# Substitutions in a minibinder for a PLD phosphodiesterase domain

The target is a PLD phosphodiesterase domain-containing protein from Geobacteraceae.

Target sequence: MRTWVRGSVGLLLALCLTALPAHAHNPVTEPQLLENGSYGPVLIQKIQQAKRRILCVFFLFKITDSPRSLPRAVASELIAAQRRGVEVTVVLDATRQTQQDNRNATRILAQGGVRVVFAPAGTTTHAKAVAIDDRYVIIGSHNLTQSALTRNNELSLLVDSPQLAARMRRYLERLR

Starting minibinder: DDERERRIDRIARELHDRTFGDDGDDNEEADEELVAGLSDEERELLRRRFSALIAAYAEAQQR

All structures and binding effects here are computed, not measured.

## R18→K/I54→L/A55→L

Problem: Binder R18 hydrogen-bonds to target R68 through backbone, I54 rests against target P41 and I44, and A55 grazes target I44, Q45 and Q48. How does R18→K/I54→L/A55→L compare with the parent, the best design so far?

Solution: Predicted binding is much weaker, and the starting design remains the parent. The variant cannot be placed reliably on the target, and no single substitution can be blamed.

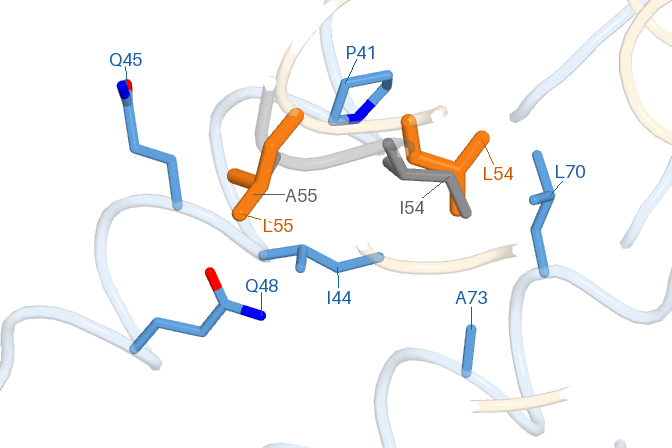
I54→L/A55→L near target P41, I44, Q45 and Q48, with old side chains gray, new ones orange and target residues blue. Dashes in these pictures mark polar contacts in a single prediction; the text counts only contacts that most of the models share.

## T19→S

Problem: Binder T19 leans on target L70. What does T19→S do?

Solution: It underperforms badly in silico and is dropped. No dependable bound structure emerges, but serine lacks threonine's methyl group, which may be needed against the leucine.

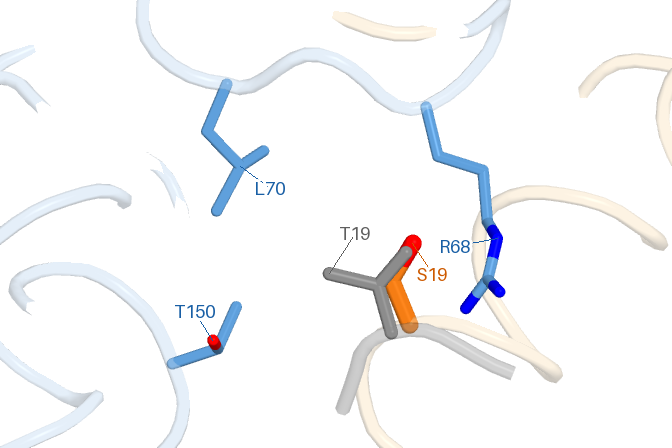
T19→S with target R68, L70 and T150.

## L15→Y

Problem: Binder L15 lies against target P67 and R68. How does L15→Y fare?

Solution: Tyrosine is predicted to weaken binding sharply, so leucine stays. The variant's placement is uncertain; perhaps a polar hydroxyl suits this spot poorly.

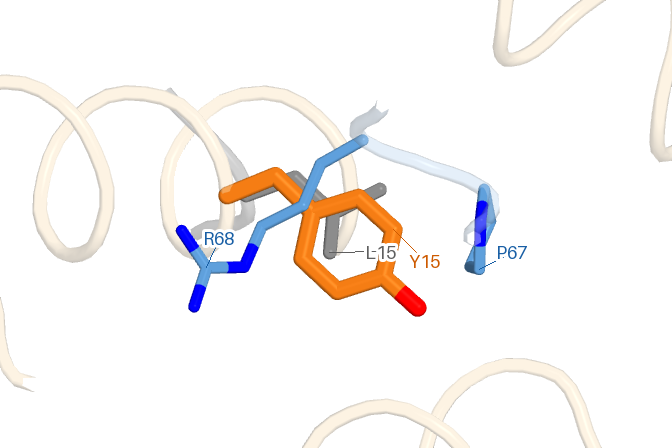
L15→Y beside target P67 and R68.

## D25→Q/D31→Q/R47→W

Problem: Binder D25 makes a backbone hydrogen bond to target R68, D31 forms a salt bridge with that arginine and touches target P67, and R47 meets the like-charged target R72. What follows from D25→Q/D31→Q/R47→W?

Solution: The set is expected to hurt greatly and is discarded. The complex cannot be modelled with confidence. Removing negative charge near target R68 is a plausible cause, though not an isolated one.

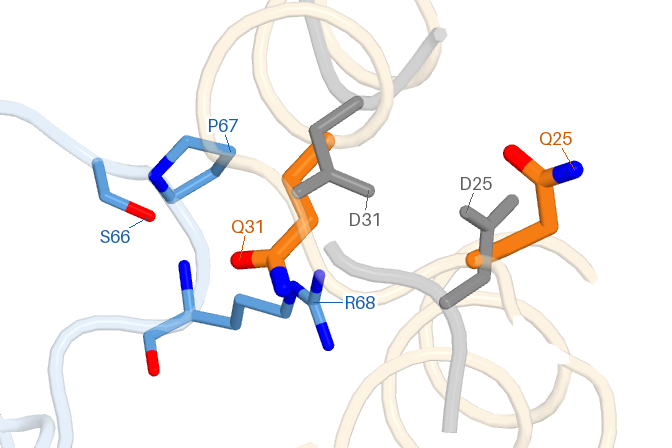
D25→Q/D31→Q near target S66, P67 and R68, with the variant overlaid on the parent's pose.

## I54→W

Problem: Binder I54, in the third helix, covers target P41 and I44. What is the effect of I54→W?

Solution: Predicted binding is weaker, and isoleucine is retained. With no trustworthy arrangement to inspect, one can only guess that the indole ring fits this patch poorly.

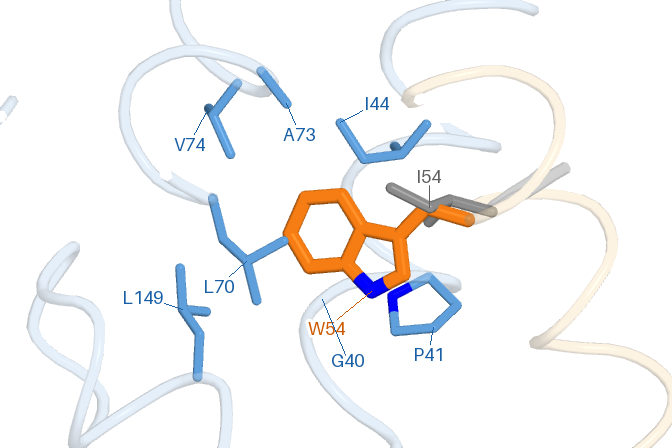
I54→W among target residues including P41, I44 and L70.

## F50→W

Problem: Binder F50 sits against target R68 and L70. How does F50→W compare?

Solution: It far outperforms the parent in silico and replaces it. W50 keeps the same partners, and binder E32 now reaches target P67. The larger ring probably covers the leucine and the arginine's long side chain more fully.

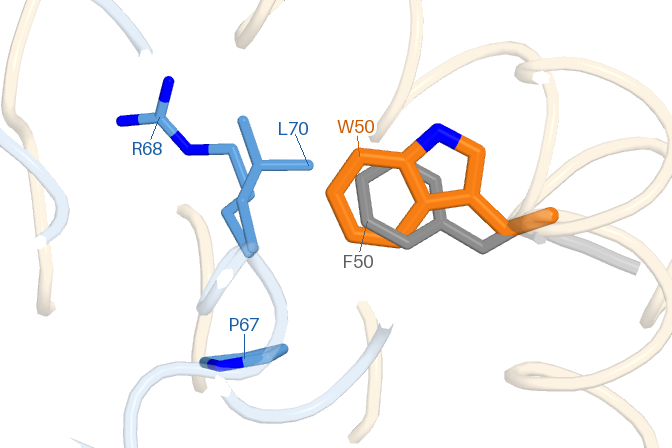
F50→W with target P67, R68 and L70.

## L15→W/D26→W/E59→L

Problem: Binder L15 touches target P67 and R68, D26 pairs with the charge of target R68, and E59 hydrogen-bonds to target Q45. What does L15→W/D26→W/E59→L do?

Solution: Predicted binding is far weaker, and the parent stands. W15 keeps leucine's partners, W26 spreads over target R68, Q146 and T150, and L59 rests on target Q45. Binder T19 gains a hydrogen bond to target R68, but binder R18 lets go of it. Losing the polar interactions of D26, E59 and R18 may outweigh the added surface.

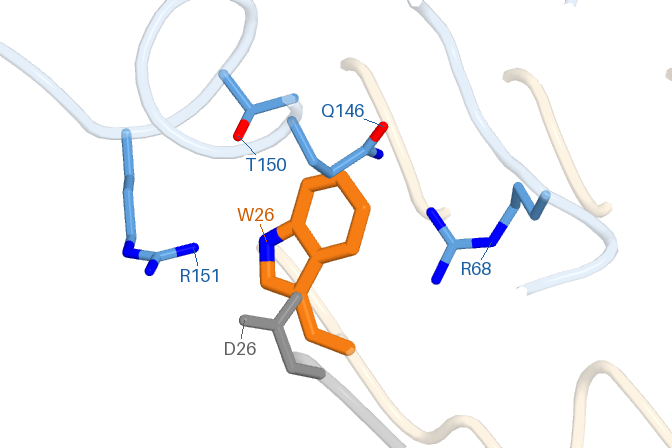
D26→W near target R68, Q146, T150 and R151.

## F20→M/I54→M/E59→M

Problem: Binder F20 spans target P41 and L70, I54 meets target P41 and I44, and E59 bonds to target Q45. How does F20→M/I54→M/E59→M perform?

Solution: The variant underperforms by a wide margin in silico and is set aside. M20 loses target L70, M54 picks it up, and M59 only skims target Q45. Flexible methionines may be poor stand-ins for a rigid ring, a branched chain and a hydrogen-bond acceptor, though their effects cannot be separated.

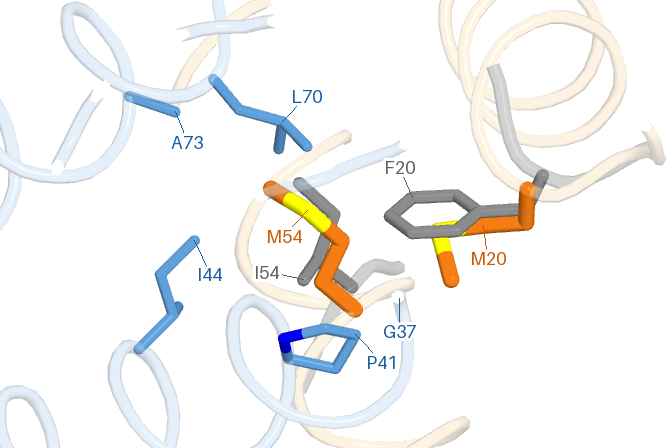
F20→M/I54→M around target P41, I44 and L70.

## E59→R

Problem: Binder E59 hydrogen-bonds to target Q45. What happens with E59→R alone?

Solution: Arginine is expected to hurt, so glutamate stays. R59 hardly reaches target Q45. Leucine and methionine also forfeit the hydrogen bond, which suggests that it contributes.

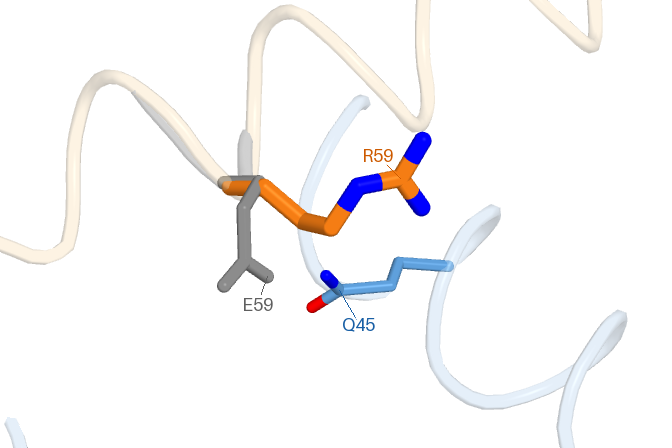
E59→R beside target Q45.

## L15→F

Problem: Binder L15 contacts target P67 and R68. What does L15→F change?

Solution: Predicted binding is about the same, and the parent is kept. F15 has the same partners. Binder T19 gains a hydrogen bond to target R68, while binder R18 brings its positive charge near that arginine, and these effects may cancel.

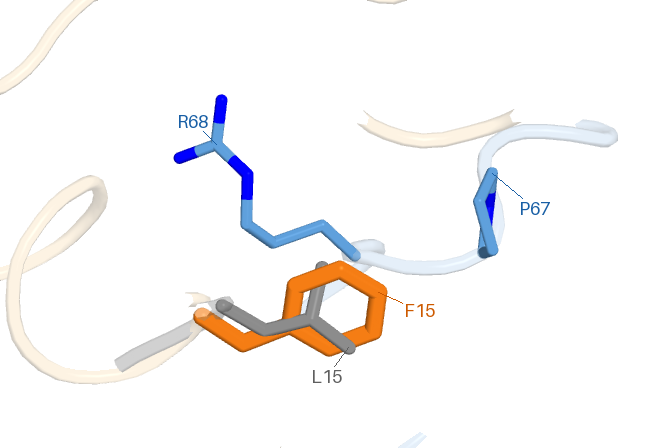
L15→F against target P67 and R68.

## T19→V/I54→L/A60→R

Problem: Binder T19 touches target L70, I54 lies on target P41 and I44, and A60 has no consistent partner. How does T19→V/I54→L/A60→R fare?

Solution: It is predicted to weaken binding and is not adopted. V19 shifts to target R68, L54 adds target L70, and R60 stays clear. Binder F20 loses target L70, binder L15 loses target R68, and binder E32 loses target P67, so the overall fit may be disturbed.

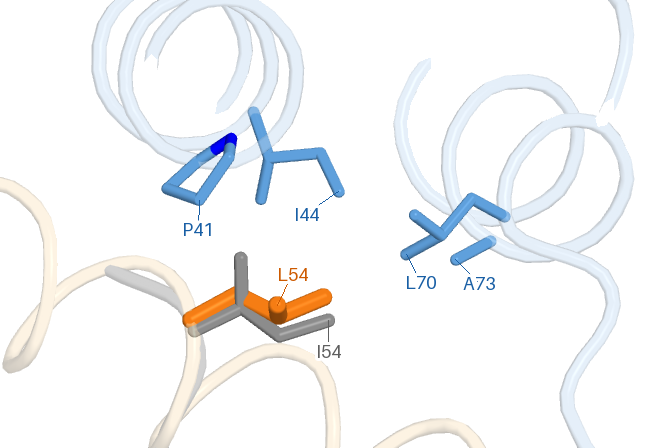
I54→L with target P41, I44, L70 and A73.

## A55→G

Problem: Binder A55 presses against target Q45. What comes of A55→G?

Solution: Predicted binding is stronger, and this variant becomes the parent. G55 only brushes target Q45 and Q48, and binder A58 loses target V42. The contacts do not explain the gain, although removing a methyl may ease crowding between helices.

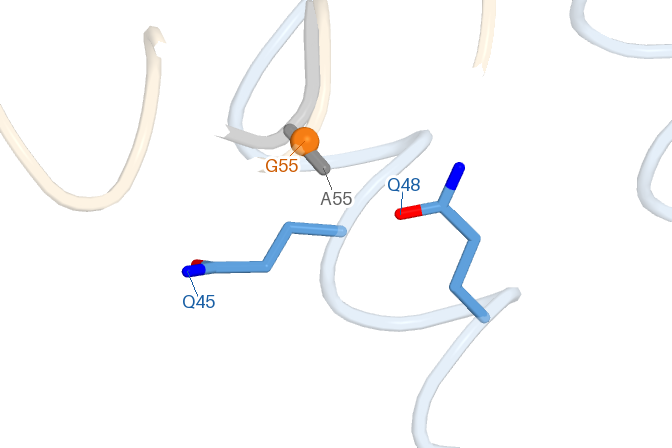
A55→G facing target Q45 and Q48.

## V35→F

Problem: Binder V35, in the second helix, touches target P67. How does V35→F compare?

Solution: Phenylalanine is expected to hurt substantially, and valine remains. F35 still meets target P67 and binder D25 gains a salt bridge to target R68, but binder L15 loses both target residues. The ring probably crowds the leucine out.

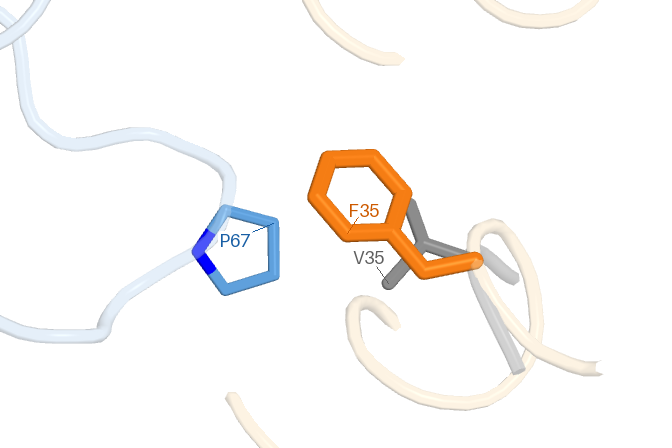
V35→F next to target P67.

## T19→S with W50 and G55

Problem: Binder T19 still rests on target L70. What does T19→S do in this parent?

Solution: Predicted binding is again much weaker, so threonine is kept. S19 loses target L70 and only grazes target R68, supporting a role for the methyl group.

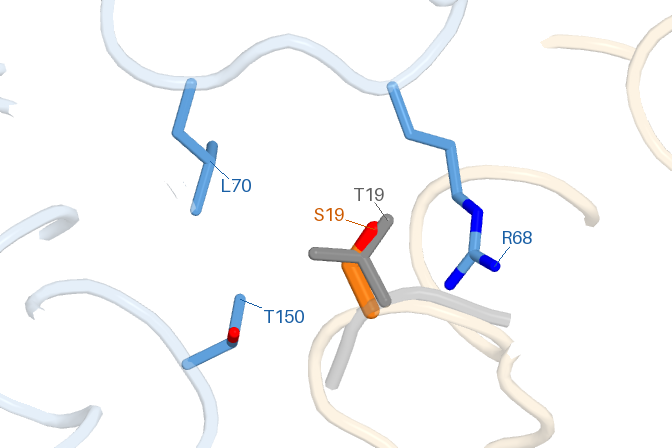
T19→S near target R68, L70 and T150.

## R47→L

Problem: Binder R47 lies against target R72, positive charge beside positive charge. What is the effect of R47→L?

Solution: The variant roughly ties in silico, leaving the parent in place. L47 removes the like-charge pairing and touches target R72, A73 and S76. The contacts do not explain why this brings no gain.

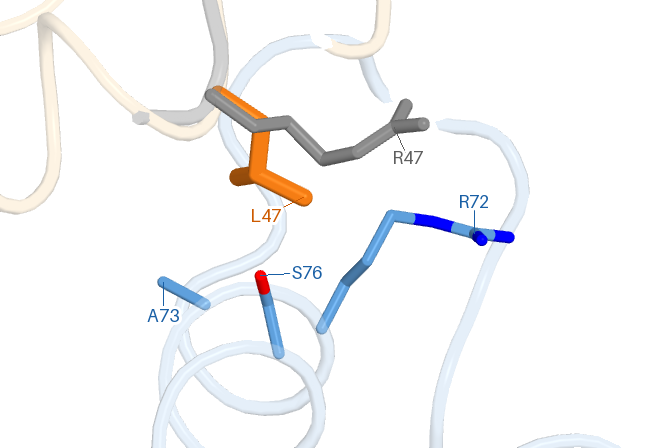
R47→L with target R72, A73 and S76.

## L15→F/D23→A/R47→L

Problem: Binder L15 touches target P67 and R68, D23 sits in a loop without a lasting partner, and R47 abuts target R72. How does L15→F/D23→A/R47→L perform?

Solution: The combination is predicted to strengthen binding and becomes the parent. F15 keeps leucine's partners, A23 stays unengaged, and L47 meets target R72, A73 and S76. Binder E44 gains a salt bridge to target R72, and binder W50 reaches target S69. Target R68 gains a hydrogen bond from binder T19 and loses the one with binder R18.

L15→F and R47→L each change little alone, and D23→A is never tested separately, so the credit belongs to the set.

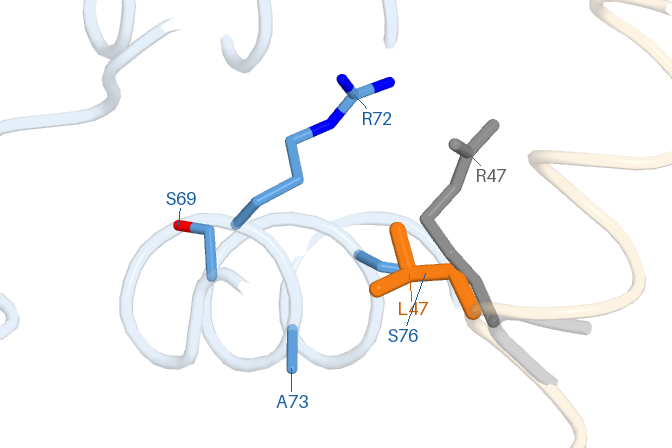
R47→L with target S69, R72, A73 and S76.

## D25→E

Problem: Binder D25 makes a backbone hydrogen bond to target R68. What does D25→E do?

Solution: Predicted binding is essentially unchanged, and aspartate stays. E25 preserves both the bond and the charge, so the extra length probably matters little.

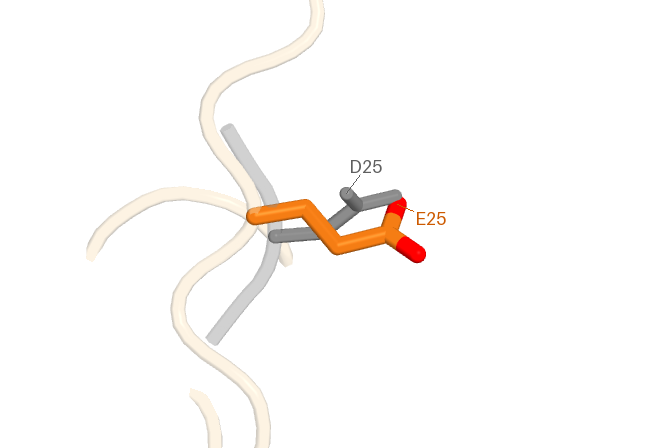
D25→E, with no target residue near enough to be drawn.

## S51→Y

Problem: Binder S51 hydrogen-bonds to target E77 and, through backbone, to target Q48. How does S51→Y fare?

Solution: It underperforms in silico and is not kept. Y51 retains the backbone bond and covers target A73, S76 and E77, but loses the hydrogen bond to the glutamate. Binder E44 and L47 leave target R72, and binder W50 leaves target S69, suggesting that the ring pushes this helix away.

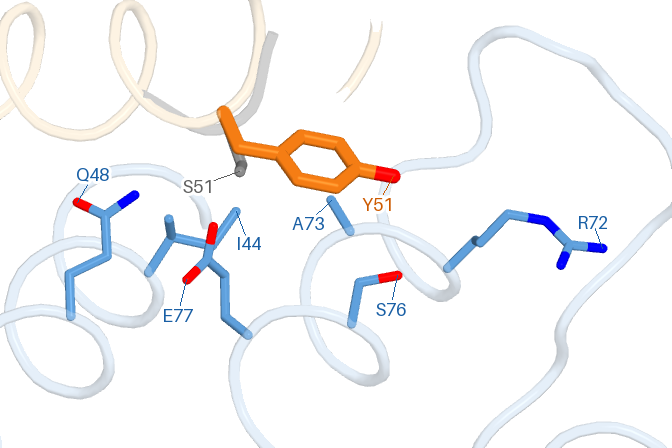
S51→Y near target Q48, A73, S76 and E77.

## The resulting design

The best design carries L15→F/D23→A/R47→L/F50→W/A55→G. Its interface is modelled with confidence, and its predicted binding is far stronger than at the start.

Final sequence: DDERERRIDRIAREFHDRTFGDAGDDNEEADEELVAGLSDEERELLLRRWSALIGAYAEAQQR

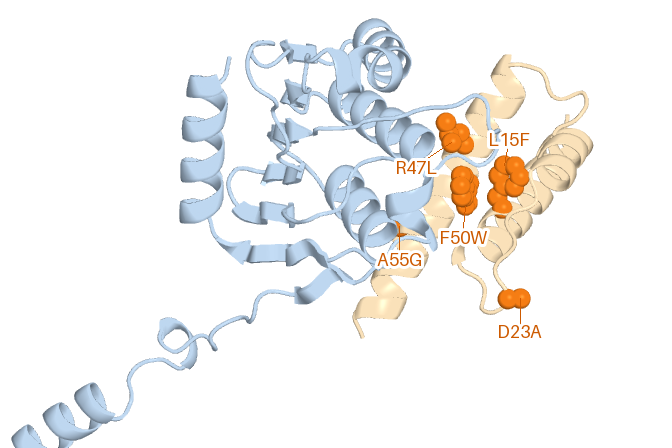
The whole complex, with the target pale blue, the binder pale orange and the changed side chains as orange spheres.

## What this target wants

The predictions favor a binder that wraps target P67, R68 and L70. Tryptophan at binder position 50 gives the largest gain, supported by threonine at 19, a compact valine at 35, and leucine or phenylalanine at 15. Acidic residues border target R68: binder D31 forms a salt bridge, and position 25 accepts aspartate or glutamate.

Around target P41 and I44, the modelled interface relies on binder F20, I54, Y57 and A58. Further along, the predictions favor glycine at binder position 55, serine at 51 to bond with target E77, and glutamate over arginine at 59. Binder L47 and E44 meet target R72, though leucine is expected to help only in combination.

The predictions argue against serine at binder position 19, tyrosine at 15, and bulky rings at 35, 51 or 54. Variants that remove acidic partners of target R68 also fare poorly in silico, though always alongside other substitutions.